The target is a bacterial methyltransferase.

Target sequence: MLVNGGRACINIANLGRKPYIPLSDYISKMMIDIGFNMRGEIIWNKAASASPSTAWGSWQSASNPTLRDVHEYILVFSKGDYKRPRLQKENTIQREEFMEWTKSIWTMNAESAKRVGHPAPFPIELPYRLIQLYSFKNDIVLDPFMGSGTTAIGALKSQRHYIGYEINNDYINLANERIYPYKVDSQLFA

Starting binder sequence: MKVILEYPKSGDSDTEDVPDEEAKKNLKDKMKEFKEALETPKSPEEIVSSFKKLIEEVKTVIKIFKLSGISKDINIIILIDSKLI

All structures and binding effects here are computed predictions, not measurements.

## Mutant 1: L5A

Q: Binder L5, in the first strand, rests against target I163 and hydrogen-bonds to target K183 through its backbone. Would you expect L5A to push affinity up or down?

A: Up, as predicted, and this becomes the parent sequence. A5 keeps I163 but loses K183, while binder L27 gains target Y165 and binder I55 gains target M31. The smaller side chain may let the binder settle differently.

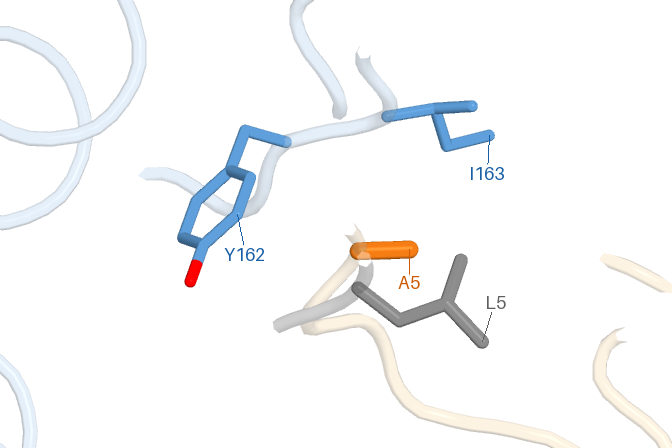
L5A beside target Y162 and I163, with the old side chain gray, the new one orange and target residues blue. The close-ups each come from a single predicted structure, whose polar contacts are dashed; the text counts only contacts that most of the models share.

## Mutant 2: K42F

Q: Binder loop residue K42 makes a backbone hydrogen bond to target R17. Does K42F enhance predicted affinity over the parent sequence?

A: No, it is greatly diminished. F42 only grazes R17, and the hydrogen bond disappears. The ring may disturb the loop's fit.

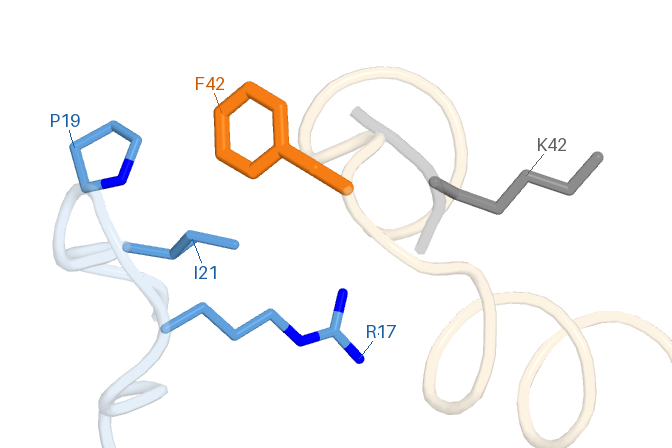
K42F with target R17, P19 and I21.

## Mutant 3: V48R

Q: Binder V48, in the second helix, lies against target Y26 and M30. True or false: V48R would cost some binding.

A: True, and the predicted loss is large. R48 keeps Y26 but loses M30. A long, charged side chain probably suits this hydrophobic patch poorly.

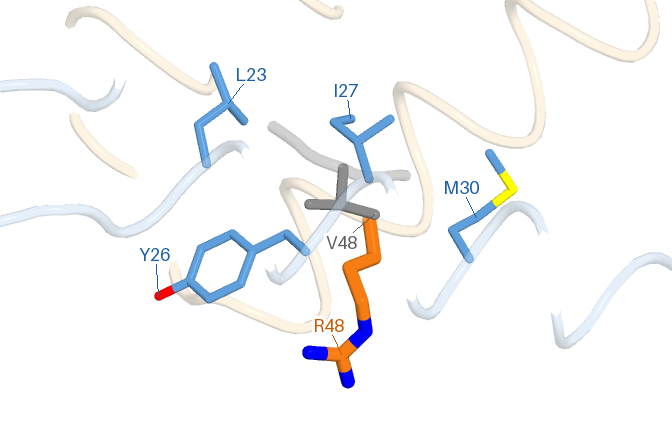
V48R with target L23, Y26, I27 and M30.

## Mutant 4: I78F

Q: Binder I78, in the second strand, now pairs backbones with target C9 and touches target P144. Which way does I78F move affinity?

A: Neither way, the prediction suggests. F78 keeps both partners and adds target I10 and a backbone bond to target N11, without evident benefit. The mutation is not kept.

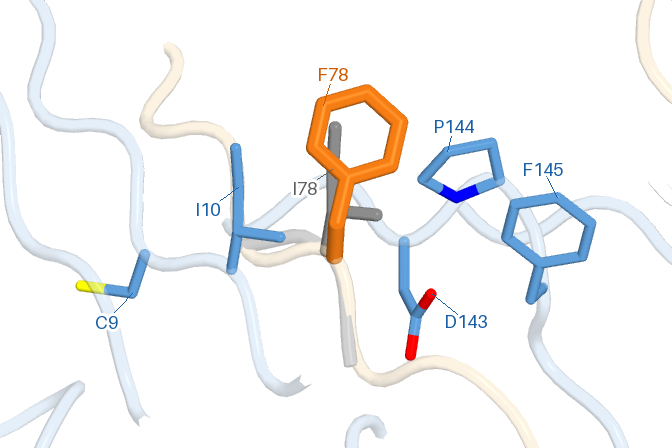
I78F with target C9, I10, D143, P144 and F145.

## Mutant 5: I74L

Q: Binder I74, in the same strand, contacts target I140 and L142. Is I74L expected to bind more tightly than the parent sequence?

A: No, comparably, so I74 stays. L74 loses L142, but neighboring binder N75 gains target Y134 and S135, perhaps compensating.

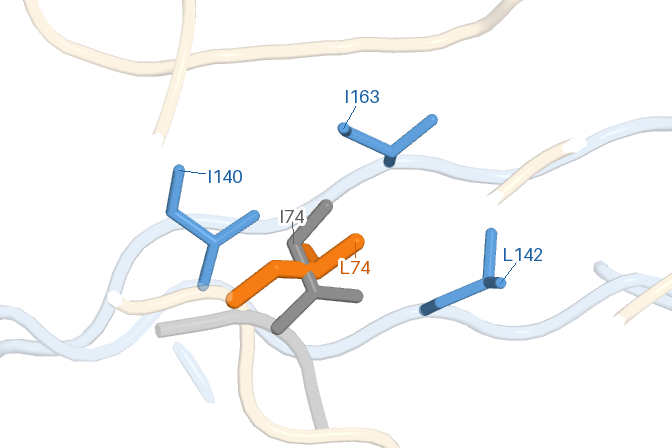
I74L with target I140, L142 and I163.

## Mutant 6: K72G

Q: Binder loop residue K72 only brushes target V3. True or false: K72G would weaken binding.

A: False; predicted binding is retained. G72 lightly touches target I140. The lysine apparently contributes little, but with no gain the parent sequence stands.

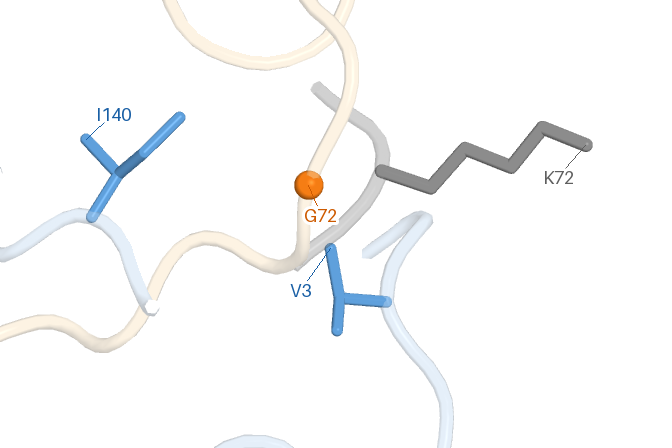
K72G with target V3 and I140.

## Mutant 7: I78R

Q: Binder I78 has its backbone bond to target C9 and its contact with target P144. In your opinion, does I78R raise or lower affinity?

A: Neither, in the model, and I78 stays. R78 gives up both partners and meets target F122. The contacts do not explain why this costs so little.

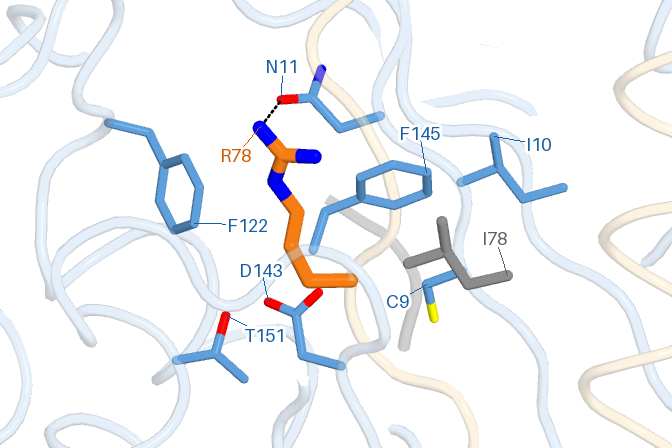
I78R with target C9, I10, N11, F122, D143, F145 and T151.

## Mutant 8: L27K

Q: Binder L27, in the first helix, leans on target Y165. Does L27K show enhanced predicted affinity?

A: No, it is sharply diminished, and the binder cannot be placed reliably on the target. Lysine may spoil a hydrophobic contact with the ring, or the binder's own fold.

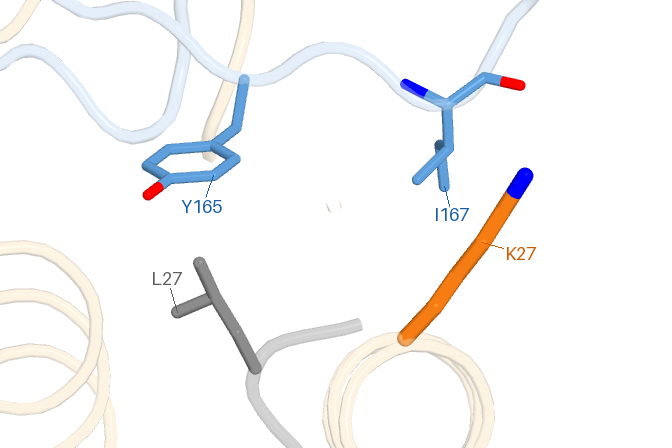
L27K laid onto the earlier design's pose, with target Y165 and I167.

## Mutant 9: L38E and S82R

Q: Binder L38, in the first helix, makes a backbone hydrogen bond to target R17, and binder loop residue S82 skims target E72 and A120. True or false: L38E with S82R would cost binding.

A: True, the computed loss is heavy, and no dependable binding arrangement emerges. Either new charge could be responsible, or both.

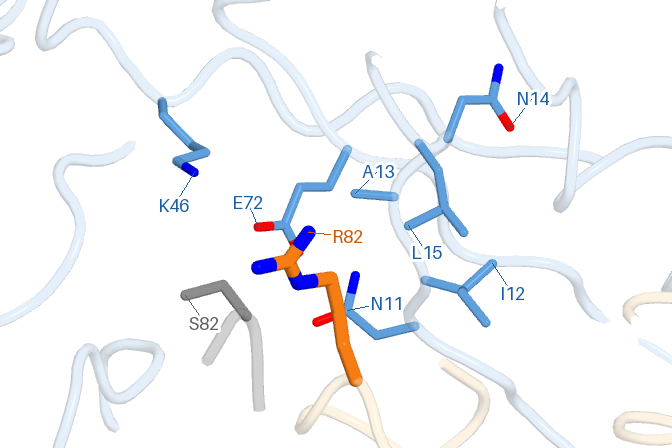
S82R laid onto the earlier design's pose, with target N11, I12, A13, N14, L15, K46 and E72.

## Mutant 10: I62V and K83L

Q: Binder I62, in the second helix, touches target L142, and binder loop residue K83 touches target P119 and A120. Do I62V and K83L send affinity up or down?

A: Neither direction is predicted, and the pair is dropped. V62 trades L142 for target M1, while L83 keeps the same partners, perhaps doing the job of lysine's nonpolar stem.

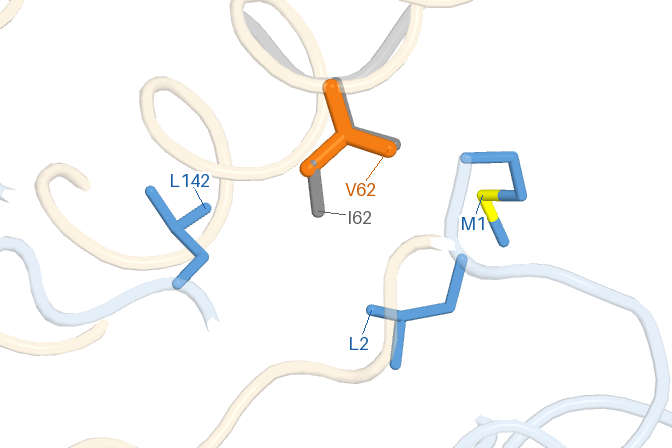
I62V with target M1, L2 and L142.

## Mutant 11: I78V

Q: Binder I78 sits against target C9 and P144. Does I78V improve predicted affinity over the parent sequence?

A: No, it is comparable, and I78 remains. V78 preserves both interactions. With phenylalanine, arginine and valine all tolerated, this position seems undemanding about its side chain.

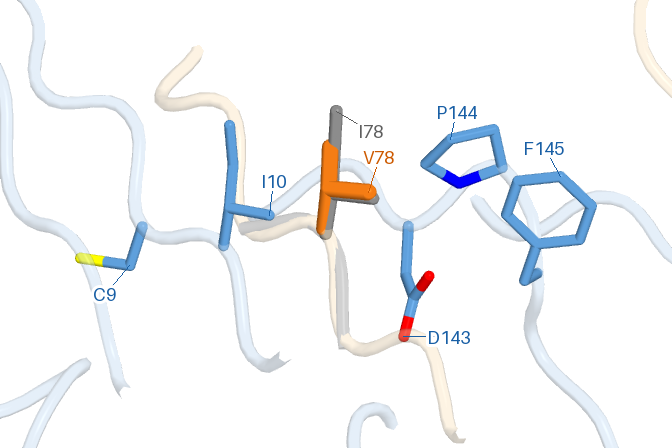
I78V with target C9, I10, D143, P144 and F145.

## Mutant 12: K59L

Q: Binder K59, in the second helix, lies near target K79. True or false: K59L would sacrifice some binding.

A: False; it gains predicted binding and becomes the parent sequence. L59 nestles against target F36. Replacing repulsion between like charges with a hydrophobic contact is the likely reason.

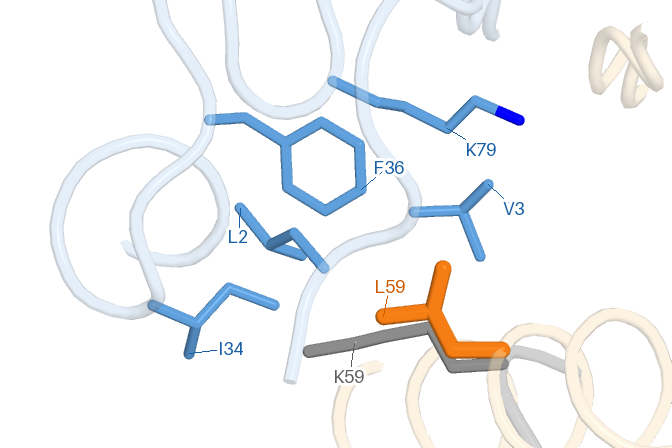
K59L with target L2, V3, I34, F36 and K79.

## Mutant 13: I80K

Q: Binder I80, in the second strand, pairs backbones with target N11 and contacts target I12. What is your guess for I80K, affinity up or down?

A: Down, by prediction. K80 loses both interactions and makes only glancing contact with target N11, F122 and F145. Lysine probably anchors this end of the strand less well than a branched, nonpolar residue.

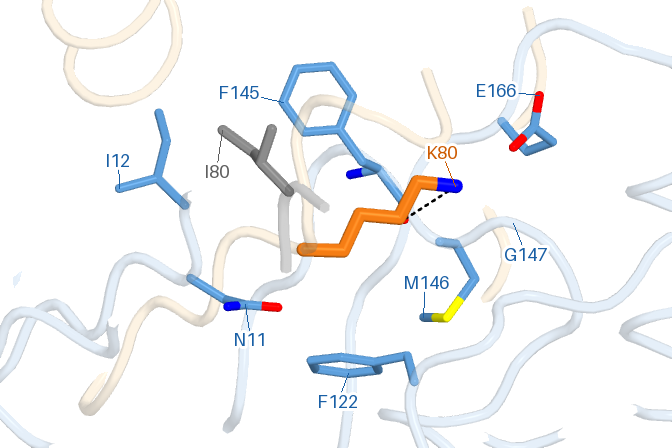
I80K with target N11, I12, F122, F145, M146, G147 and E166.

## Mutant 14: I70V and S71E

Q: In a binder loop, I70 just reaches target I140, and S71 has no lasting target contact. Do I70V and S71E together enhance predicted affinity?

A: Yes, and this becomes the parent sequence. Local contacts hardly change, but binder D17 now touches and hydrogen-bonds to target Y165. Any benefit may therefore be indirect, and neither mutation can be credited alone.

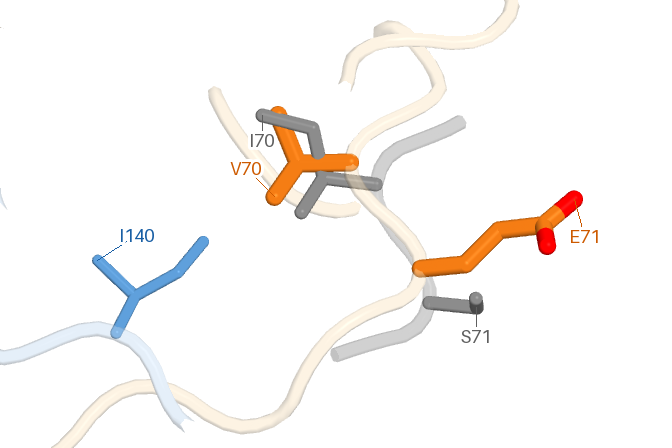
I70V and S71E with target I140.

## Mutant 15: K28E

Q: Binder K28, in the first helix, makes faint contact with target I167. True or false: K28E would reduce binding.

A: True, modelled binding falls. E28 contacts I167 more fully, but binder D17 loses target Y165 and binder I4 loses target M146. These losses may outweigh the local gain.

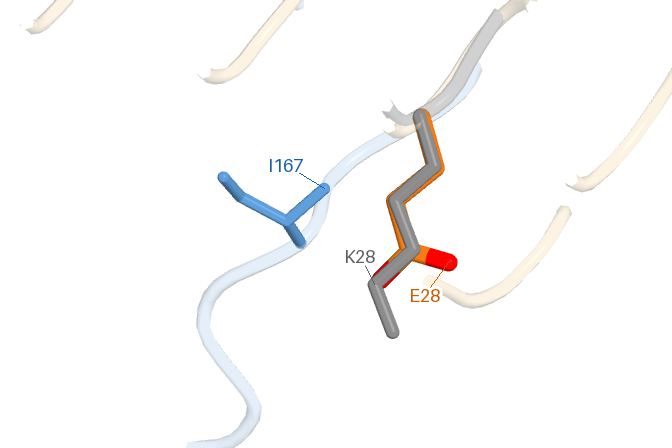
K28E with target I167.

## Mutant 16: S10K

Q: Binder loop residue S10 has no persistent target partner. Would S10K drive affinity up or down?

A: Down, according to the model. K10 finds no partner either, so local contacts offer no explanation. Binder D17 again loses target Y165, hinting at a shift in the loop.

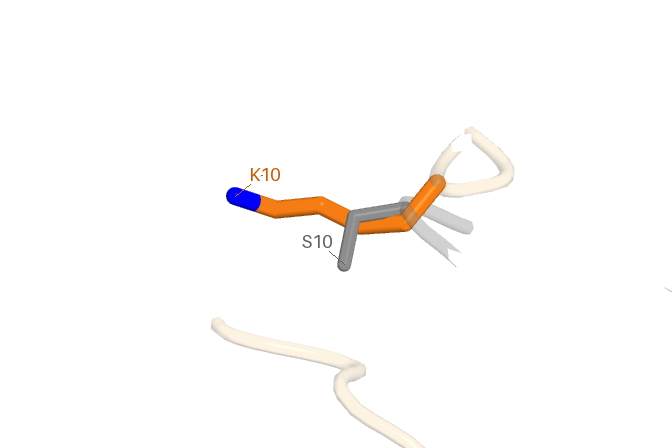
S10K, with no target residue close enough to draw.

## Mutant 17: Y7R and F51L

Q: Binder loop residue Y7 contacts target I140, H161 and I163, and binder F51, in the second helix, contacts target I10, I27 and M30. Do Y7R and F51L enhance predicted affinity?

A: No, it is much diminished. R7 loses I140, L51 exchanges I10 and M30 for target L23, and binder D17 loses target Y165. The aromatic rings probably fill their sites better, though the two effects cannot be separated.

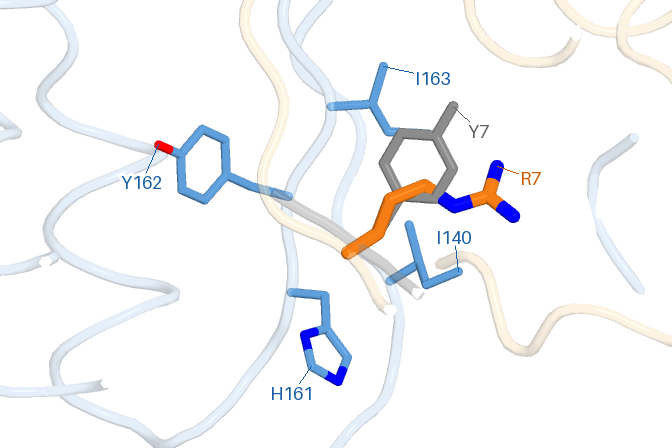
Y7R with target I140, H161, Y162 and I163.

## What the target wants

The best design carries L5A, K59L, I70V and S71E. It is predicted to bind far better than the start, with a confidently modelled interface.

Final binder sequence: MKVIAEYPKSGDSDTEDVPDEEAKKNLKDKMKEFKEALETPKSPEEIVSSFKKLIEEVLTVIKIFKLSGVEKDINIIILIDSKLI

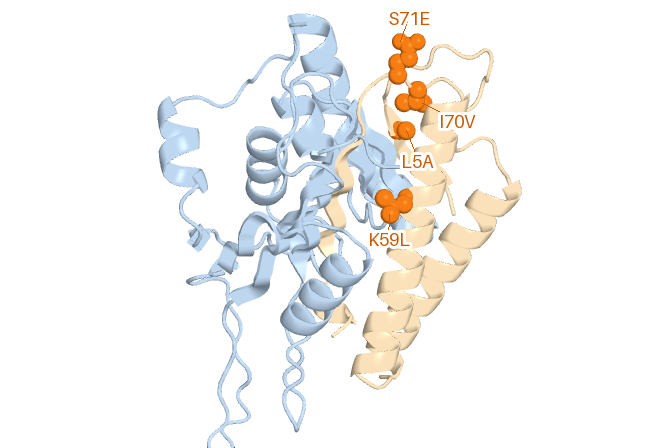
The final complex, with target pale blue, binder pale orange and side chains that differ from the start as orange spheres.

The predictions favor a binder whose strands pair with the target's. Binder K2, I4 and E6 bond to the backbone of target E166, G164 and Y162, while binder residues 73 to 80 run between target R7 to N11 and I140 to L142. Alanine is preferred to leucine at binder position 5, and isoleucine to lysine at 80, whereas 78 is permissive.

They also favor nonpolar binder side chains on nonpolar target surfaces: L27 at Y165, V48 at Y26 and M30, and L59 at F36. Binder Y7 and F51, tested only together, are best left aromatic. The hydrogen bond from binder D17 to target Y165 looks worth protecting, although it was never tested directly.

In the binder, the predictions argue against positive charge at 27, 48, 59 and 80, against K42F, K28E and S10K, and against combining L38E with S82R.